Fitting an antibody to the helical face of a flavodoxin-like protein

A surface that mixes oily and charged side chains poses a chemical problem: a binder must cover the hydrophobic parts while compensating any polar group that it strips of water. The site on this target, a flavodoxin-like domain-containing protein, was such a surface, formed mostly by helices. All structures and effects on binding described here came from computation, not from experiment.

The target sequence was: MKILMIGFSKTGNTYMLMDYLKQFNNSIVERRFNITEHIDIDIKEYDLIIVGSNTWGDGKIPKNCKDFIINNATRYNKKWIVFGTGNSIFAHFCRAVDSIKKILNDTDNTVLETFKYEQRFILNDLDNEQERKLDSIIKIISN

The starting antibody Fv was: VH: QVQLVQSGAEVKKPGASVKVSCKAFGYTFTDDYIHWVRQAPGQGLEWVGWIYPGNGNTNYAQKFQGRVTMTRDTSISTAYMELSRLRSDDTAVYYCARRRSVLSPLDIWGQGTMVTVSS VL: DIQMTQSPSSVSASVGDRVTIACRASESIHKLLNWYQQRPGKAPQLLIYAASKLHSGVPSRFSGSGSGTDFTLTINSLQPEDFATYYCQQGYSASATFGGGTKLEIK

Predicted starting complex, target first:
């Protein structure tokens, strides 16, 4: 199984989960982008796409992340894992995760799991649902 | 009544292989991880690896890469650990243990299987 | 891999004593440290998880503390059944590595 793990972040909080997940499969191809970078990545060769994004402003997906999702999801039928970070004191906590899932669900692409965490990734701070979802992701990606 | 029951003691010659079984009772076998941990006589605990029975995915300690194979048969709720090219320093008690999730401890242990490697 | 260093390797104590066992990780494991008790001839048994949480049925004389790299198991008012070997184990990474063990012996 060929896996692409791609993260979009301004502060690097999105990358913390990526650092943790990579230890479970050394063959994961990893890409990291700031939210202002132009990207042109084709997912044709991959079986599973792990995409991570922070939530910005009024709960929106960063433009480069949204462009990546739409460009590839209209061309291919893949399996996806969607994760993201946010701050729970804002009304739109991790809304980007929900928005990406909706875009993918409106196509023939499949979302296997989602994961949301508070700002920085800290294993001890996970609630039972987050722990179950993280464990599900690890079971899917492990070699 | 959650328990793990292991196969009996084995005596092997150097160069042979051994396959230890671990049968699960009282929980859904495919939900949880099975870890393998060994203990040489008079020594501490050494992690060998784990298998997730739900899909058969594994993770092995670097020391055992290329010599260990972990498998399962979900129809009989049984995990297996096979160690090949045995040496005298592979003499140990081999334990299986359950881990409910990546963040959970090893909460249920099998009784152990003594594997003796001698010429 | 994360290395776990446990000290002391052995300790002699009397019933009623307080004993402290240390465990150090080679890198931060947050609070994902577990303690196990192994009596002679028996399989290990879970004692403490997440650094400080007692497993069901474990007496309150056992306590754990620490985070990051430095962790401690404390046994208050030792009982005869507490003479065993104790192991720490990190639960942070894919590898579930153990400390070298601490044998607690009767003085």
């Amino acid at each position: 199984m060929k896996i692409l793990m791609i993260g979009f972040s301004k502060t690097g909080n999105t990358y913390m989960l990526m650092d943790y997940l990579k230890q479970f499969n050394n063959s994961i191809v990893e890409r990291r982008f700031n939210i202002t970078e132009h990207i042109d990545i084709d997912i044709k060769e991959y079986d599973l796409i792990i995409v991570g994004s922070n939530t910005w402003g009024d709960g929106k997906i960063p433009k480069n992340c949204k462009d990546f999702i739409i460009n590839n999801a209209t061309r291919y039928n893949k399996k996806w894992i969607v994760f993201g970070t946010g701050n729970s004191i804002f009304a739109h906590f991790c809304r980007a995760v929900d928005s990406i899932k909706k875009i993918l669900n409106d196509t023939d692409n499949t979302v296997l799991e989602t994961f949301k965490y508070e700002q920085r990734f800290i294993l001890n701070d996970l609630d039972n649902e987050q722990e179950r979802k993280l464990d599900s992701i690890i079971k899917i990606i492990s070699n | 009544q959650v328990q793990l029951v292991q196969s009996g003691a084995e005596v092997k010659k150097p160069g042979a292989s051994v396959k230890v079984s671990c049968k699960a009772f009282g929980y859904t076998f495919t939900d949880d991880y099975i870890h393998w941990v060994r203990q040489a006589p008079g020594q501490g605990l050494e992690w060998v690896g784990w298998i997730y029975p739900g899909n058969g995915n594994t993770n092995y300690a670097q020391k055992f890469q290329g010599r260990v194979t972990m498998t399962r048969d979900t129809s009989i709720s049984t995990a297996y650990m096979e160690l090949s090219r045995l040496r005298s320093d592979d003499t140990a008690v081999y334990y299986c243990a359950r881990r409910r999730s990546v963040l959970s401890p090893l909460d249920i242990w099998g009784q152990g299987t003594m594997v003796t490697v001698s010429s | 891999d994360i290395q776990m260093t446990q000290s002391p390797s052995s300790v002699s104590a009397s019933v009623g004593d307080r004993v402290t066992i240390a465990c150090r990780a080679s890198e931060s494991i947050h609070k994902l440290l577990n303690w196990y008790q192994q009596r002679p001839g028996k399989a290990p048994q879970l004692l403490i998880y997440a650094a400080s949480k007692l497993h069901s049925g474990v007496p309150s004389r056992f306590s754990g503390s620490g985070s990051g790299t430095d962790f401690t198991l404390t046994i208050n008012s030792l009982q005869p059944e507490d003479f065993a070997t104790y192991y720490c184990q990190q639960g942070y990474s894919a590898s579930a590595t153990f400390g070298g063990g601490t044998k607690l012996e009767i003085k």

Numbering runs sequentially along each chain rather than by an antibody scheme. Antibody residues are marked VH or VL, and unmarked residues belong to the target.

At the start, the VL loops lay against Y20, Q23, F24, L123 and N124. The first two VH loops met D135, K139 and S142, while the third reached between these regions. Each mutant was built on the best design so far, the incumbent, and compared with it.

The first mutant combined VH L103N with VL Y92W. The leucine had rested on L123 and E131, while the tyrosine lay against Y20 and L123 and hydrogen-bonded to Y20 through its backbone. Put simply, the pair was predicted to make the antibody stick far less tightly. No reliable binding pose emerged. A polar amide and a bulkier ring may each have disturbed the packing around L123.

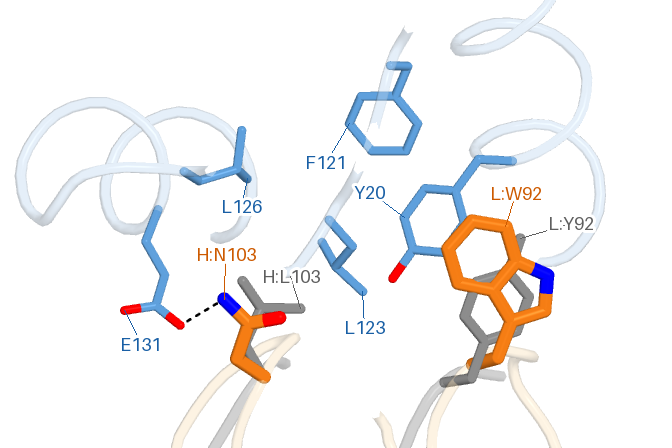
VL Y92W and VH L103N are shown near Y20, L123 and E131, with old side chains gray, new ones orange and target residues blue. Throughout, dashed lines are the polar contacts of just the one model drawn; only those that persist from model to model count as bonds in the text.

VL K53N/S93K replaced a lysine with no steady target contact and a serine that only grazed Q23. In terms of predicted binding, this was a large step backward from the incumbent. The model could not place the antibody with confidence. Such sparse original contacts did not explain the loss, although a long lysine may have been hard to accommodate beside Q23.

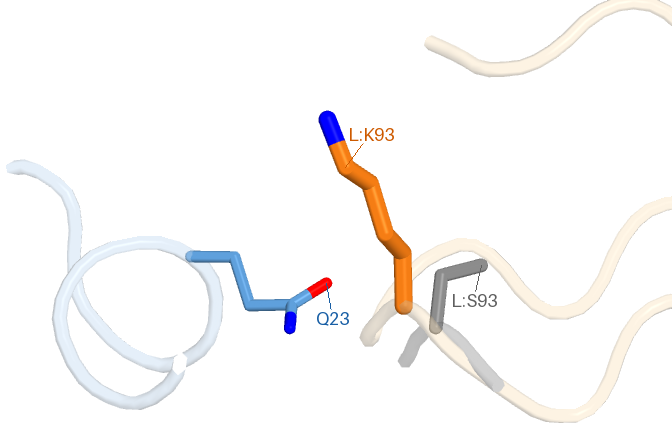
VL S93K is shown beside target Q23.

Next came VH S101R/S104R with VL A94P. VH S101 had touched D135, VH S104 had no lasting partner, and VL A94 lay on F24 with a backbone hydrogen bond to Q23. With these changes, the modelled hold on the target tightened greatly, and the mutant became the incumbent. Both arginines formed salt bridges with E131, and VH R101 also hydrogen-bonded to N128 and lay along E131, R132 and D135. The proline sat against Q23 and F24 without the former hydrogen bond, and VH N57 stopped packing against S142. Long, positive side chains probably suited an acidic patch that serine could scarcely reach, though the proline's share could not be separated.

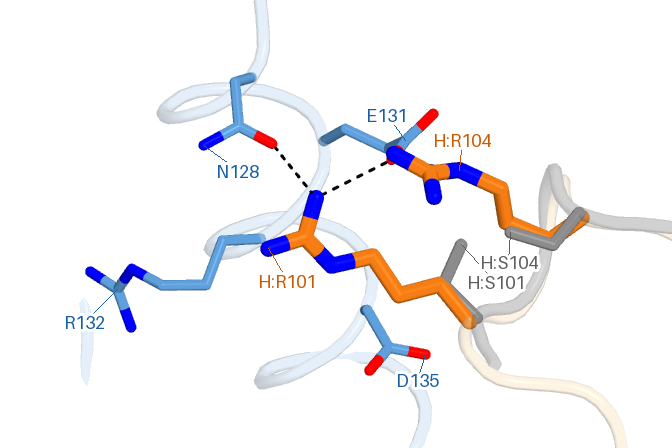
VH S101R/S104R is shown with target N128, E131, R132 and D135.

VH D31E/L103I with VL L32N altered an aspartate whose backbone bonded to K139 and two leucines that touched L123. The mutant's computed affinity was lower than the incumbent's. The isoleucine met L123 and E131, but the glutamate merely brushed K139, and the asparagine traded contact with L123 for a hydrogen bond to N124. VH V102 also lost its packing against D135. The new polar bond apparently did not repay these losses.

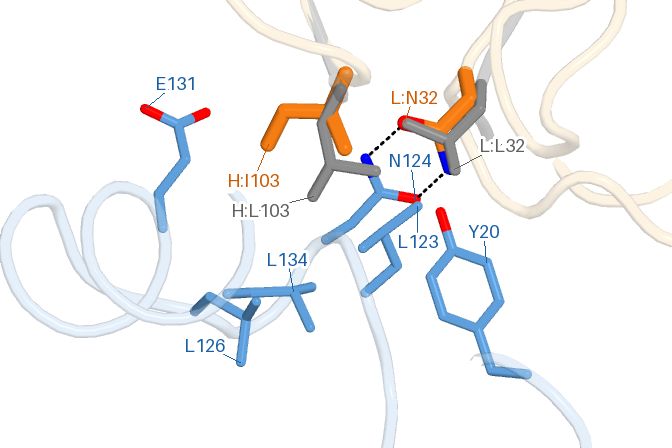
VH L103I and VL L32N are shown among target residues including L123, N124 and E131.

VH Y33K/N57D changed two hydrogen-bonding residues. The tyrosine had bonded to D135 and leaned on D135 and K139, while the asparagine bonded to the backbone of K139 and S142. The antibody was predicted to stick much less tightly, and its pose was uncertain. Lysine may have been repelled by K139, and aspartate lacks the amide with which asparagine can donate hydrogen bonds to a backbone.

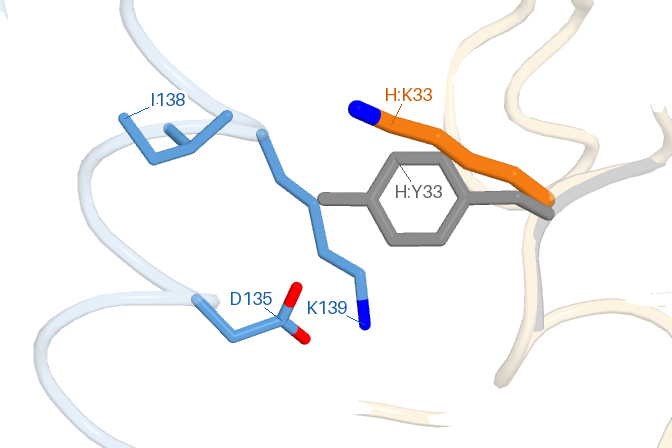
VH Y33K is laid onto the incumbent's pose beside target D135, I138 and K139.

VH Y33K/R100S with VL Y92L removed the same VH tyrosine, an arginine at the fringe of D135 and K139, and the VL ring that covered Y20 and L123. For computed binding, this was a major setback. No dependable complex was obtained. Losing aromatic packing on both sides of the site was a plausible cause, and VH Y33K had now appeared in two poor mutants, though never alone.

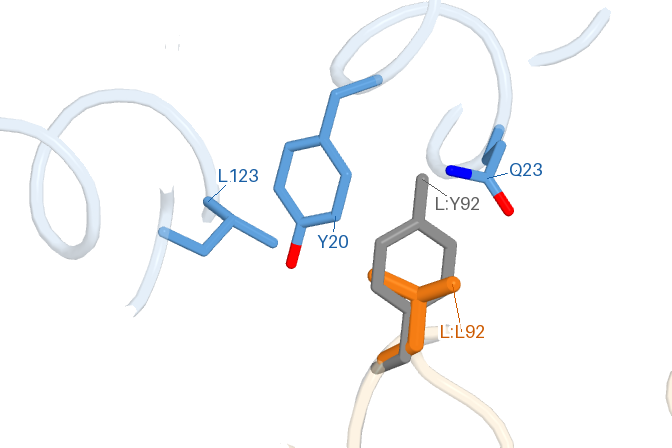
VL Y92L is laid onto the incumbent's pose beside target Y20, Q23 and L123.

VL Y92R/S93I again replaced the tyrosine on Y20 and L123, along with the serine near Q23. The predicted hold loosened. The arginine kept the backbone bond to Y20 and the contact with L123, but no longer packed against Y20. The isoleucine settled on Q23, while VL P94 lost its packing there and VL K31 lost its own on N124. A flexible, charged chain seemed a poor substitute for a ring beside Y20.

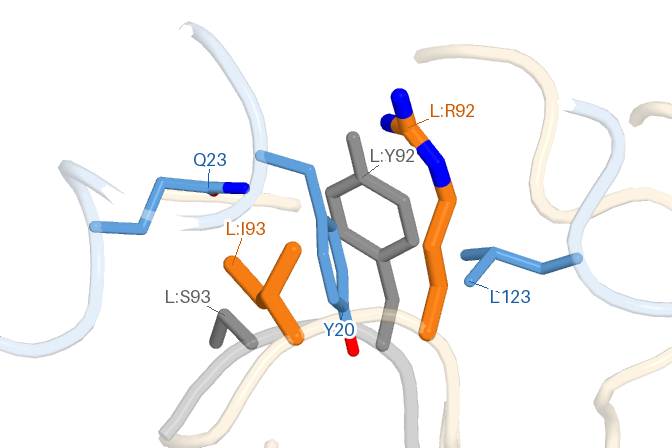
VL Y92R/S93I is shown with target Y20, Q23 and L123.

VH R101S/R104T with VL P94K exchanged both arginines paired with E131 and the proline on Q23 and F24. Predicted affinity fell far below the incumbent's, and the model found no convincing pose. Short hydroxyl side chains could not supply the salt bridges, and lysine probably made a poor neighbour for F24.

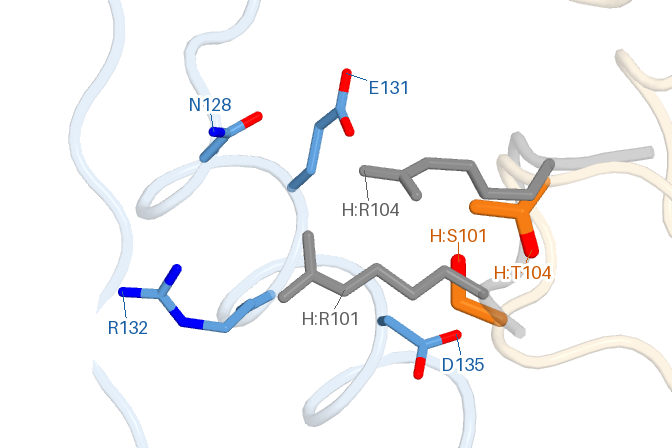
VH R101S/R104T is shown with target N128, E131, R132 and D135.

VH R101Y with VL P94Y put rings in place of the arginine spanning N128 to D135 and the proline against Q23 and F24. In short, this mutant was expected to stick far less tightly. Its contacts could not be assigned reliably. The loss of a positive charge near E131, crowding near F24, or both could have been responsible.

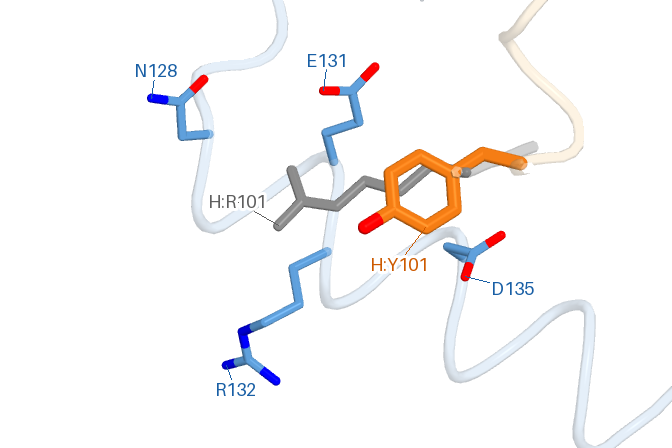
VH R101Y is shown beside target N128, E131, R132 and D135.

VH N57L/R104H with VL L32R changed, respectively, a partner of the K139 and S142 backbone, a salt bridge to E131 and a contact with L123. In modelled binding, it was a long step back from the incumbent, with no trustworthy pose. Each change offered a possible reason: leucine's side chain cannot hydrogen-bond, histidine is shorter than arginine and mostly neutral, and arginine brings charge to a hydrophobic contact.

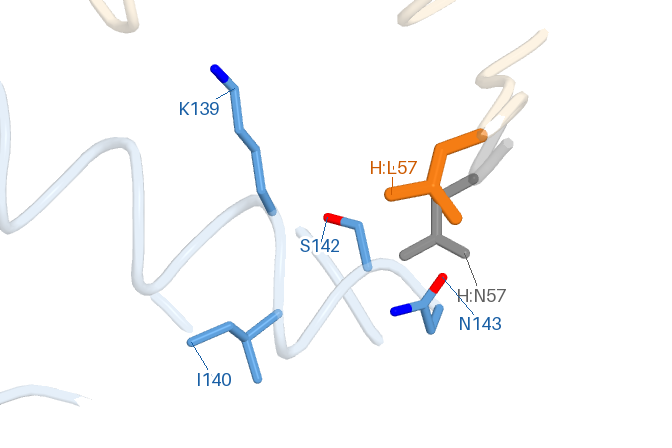
VH N57L is shown with target K139, I140, S142 and N143.

VH R101Y was then paired with VL H30F/P94A. The arginine had bridged to E131, the histidine had skimmed N124, and the proline had rested on Q23 and F24. The computed hold weakened. The tyrosine lay on E131 and D135 without the salt bridge or the bond to N128, the phenylalanine only brushed F121 and N124, and the alanine regained its starting contacts. Packing alone apparently could not replace arginine's polar bonds. The loss was milder than in the earlier VH R101Y mutant, suggesting that VL P94Y had added to the damage there.

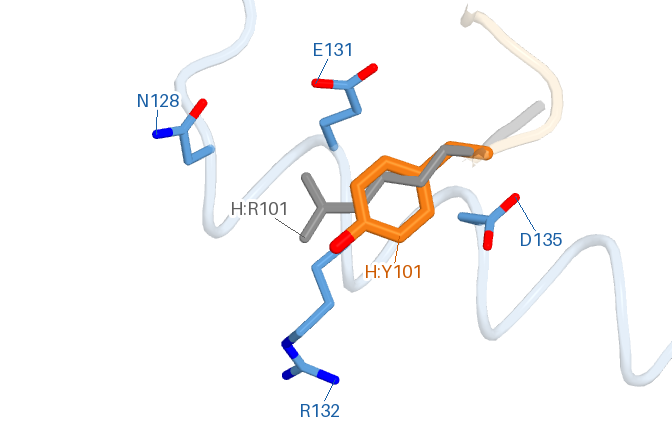
VH R101Y is shown against target N128, E131, R132 and D135.

VH R100Q with VL S93G changed two marginal contacts, the arginine near D135 and K139 and the serine near Q23. Predicted affinity was higher, and this mutant became the incumbent. Both new residues remained at the margins, but VH R101 gained a hydrogen bond to the backbone of N128, and VL H30 came to rest on L123. The benefit was probably indirect: less charge in an arginine-rich loop, or glycine's backbone freedom, may have let other residues settle.

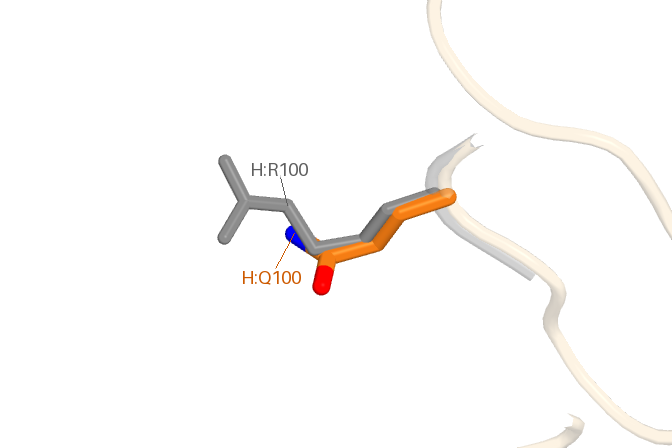
VH R100Q is shown with no target residue close enough to be drawn.

VH R101I with VL H30F/A96L replaced the arginine bonded to N128 and E131, the histidine now on L123, and an alanine without a steady partner. Put simply, the model had this antibody sticking far less tightly. The isoleucine touched E131 and D135 but made no polar bonds, and VH R104 lost its packing against E131. The phenylalanine covered I122, L123 and N124, VH L103 reached E131, and VL L96 found no partner. The added packing seemingly could not make up for the lost salt bridge and hydrogen bonds.

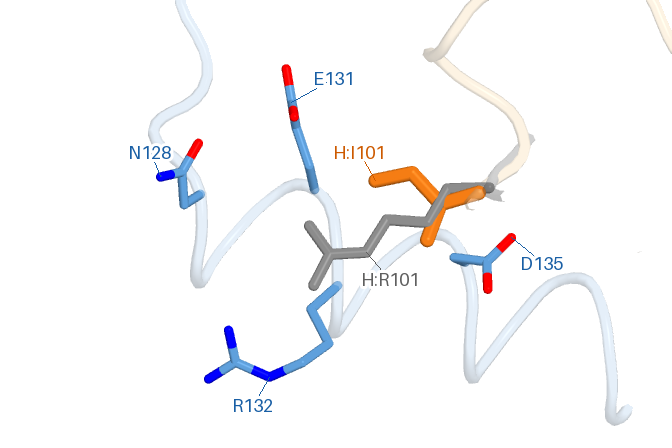
VH R101I is shown with target N128, E131, R132 and D135.

VH R99Q/R101P with VL G93S altered an arginine with no regular target contact, the arginine engaging N128 and E131, and the glycine bordering Q23 and F24. In predicted binding, this was a steep decline from the incumbent, and the pose was unresolved. Proline was the likeliest cause, since it removed the polar bonds and could have distorted the loop.

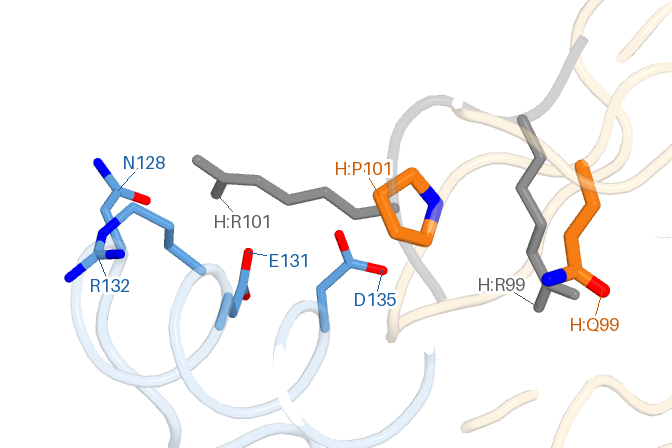
VH R99Q/R101P is shown with target N128, E131, R132 and D135.

VH N55Y/R99Q replaced an asparagine bonded to the backbone of K139 and that same unengaged arginine. The modelled hold tightened, making this the new incumbent. The tyrosine gave up the hydrogen bond but spread across K139, I140 and N143, while the glutamine made no steady contact. VH N57 gained packing on N143, as did VH V102 on L134. A broad ring probably suited the end of this helix, although reduced loop charge may also have helped. VH R99Q was evidently tolerable here, which strengthened the case against the preceding mutant's proline.

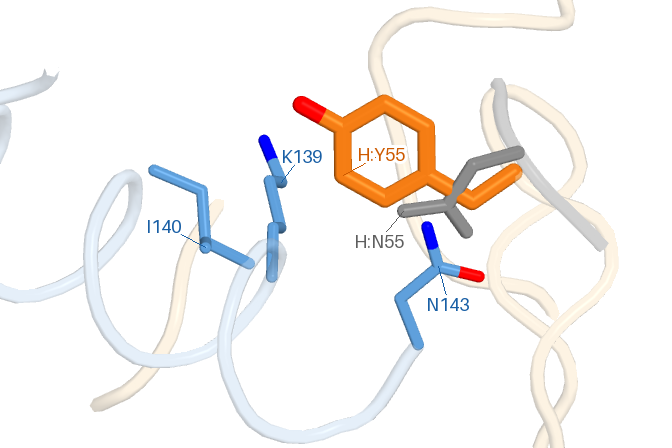
VH N55Y is shown with target K139, I140 and N143.

VH Y33H/N57D/V102T changed the tyrosine engaging D135 and K139, the asparagine against S142 and N143, and a valine nestled among L134, D135 and I138. Computed affinity was far lower than the incumbent's, with no secure placement of the antibody. Histidine may have been too short to reach D135, aspartate may have lost the bond to the S142 backbone, and threonine would have put a hydroxyl in a largely hydrophobic spot.

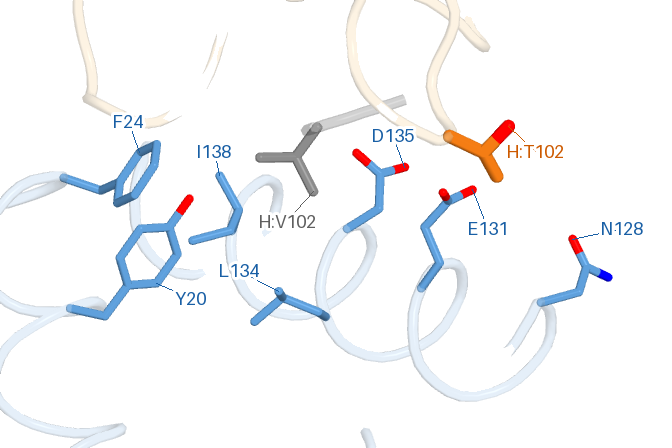
VH V102T is laid onto the incumbent's pose among target residues including F24, L134, D135 and I138.

The best design overall carried VH N55Y/R99Q/R100Q/S101R/S104R and VL S93G/A94P. It had a confidently modelled interface and was predicted to bind far better than the start.

Its sequence was: VH: QVQLVQSGAEVKKPGASVKVSCKAFGYTFTDDYIHWVRQAPGQGLEWVGWIYPGYGNTNYAQKFQGRVTMTRDTSISTAYMELSRLRSDDTAVYYCARQQRVLRPLDIWGQGTMVTVSS VL: DIQMTQSPSSVSASVGDRVTIACRASESIHKLLNWYQQRPGKAPQLLIYAASKLHSGVPSRFSGSGSGTDFTLTINSLQPEDFATYYCQQGYGPSATFGGGTKLEIK

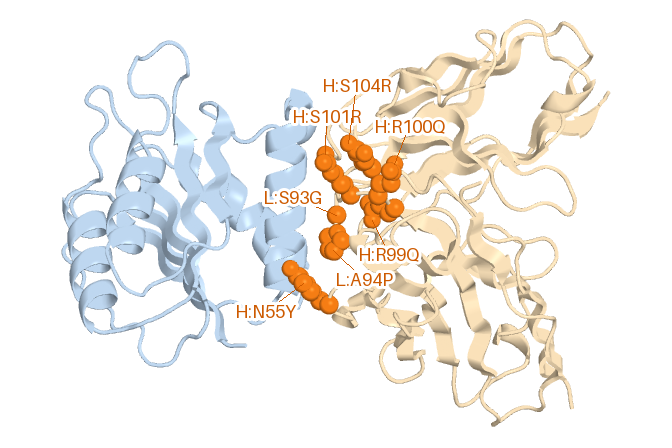
The whole final complex is shown with the target pale blue, the antibody pale orange and the side chains that differ from the start as orange spheres.

The predictions favored a binder that matched each part of this site in kind, though every mutant combined changes, so single-position preferences remained inferences. The acidic patch around E131 called for arginines at VH 101 and 104. Beside it, hydrophobic VH V102 covered L134 and I138, while VH L103 and VL L32 covered L123. Tyrosines suited VH 33 against D135 and K139, VH 55 against K139, I140 and N143, and VL 92 against Y20, with asparagine at VH 57 bonding to the target backbone. At the margins, the predictions favored neutral glutamines at VH 99 and 100 and compact glycine and proline at VL 93 and 94. They disfavored mutants that removed the arginines facing E131, put polar groups into the hydrophobic contacts, replaced VH Y33, VH N57 or VL Y92, or set bulky side chains beside Q23 and F24.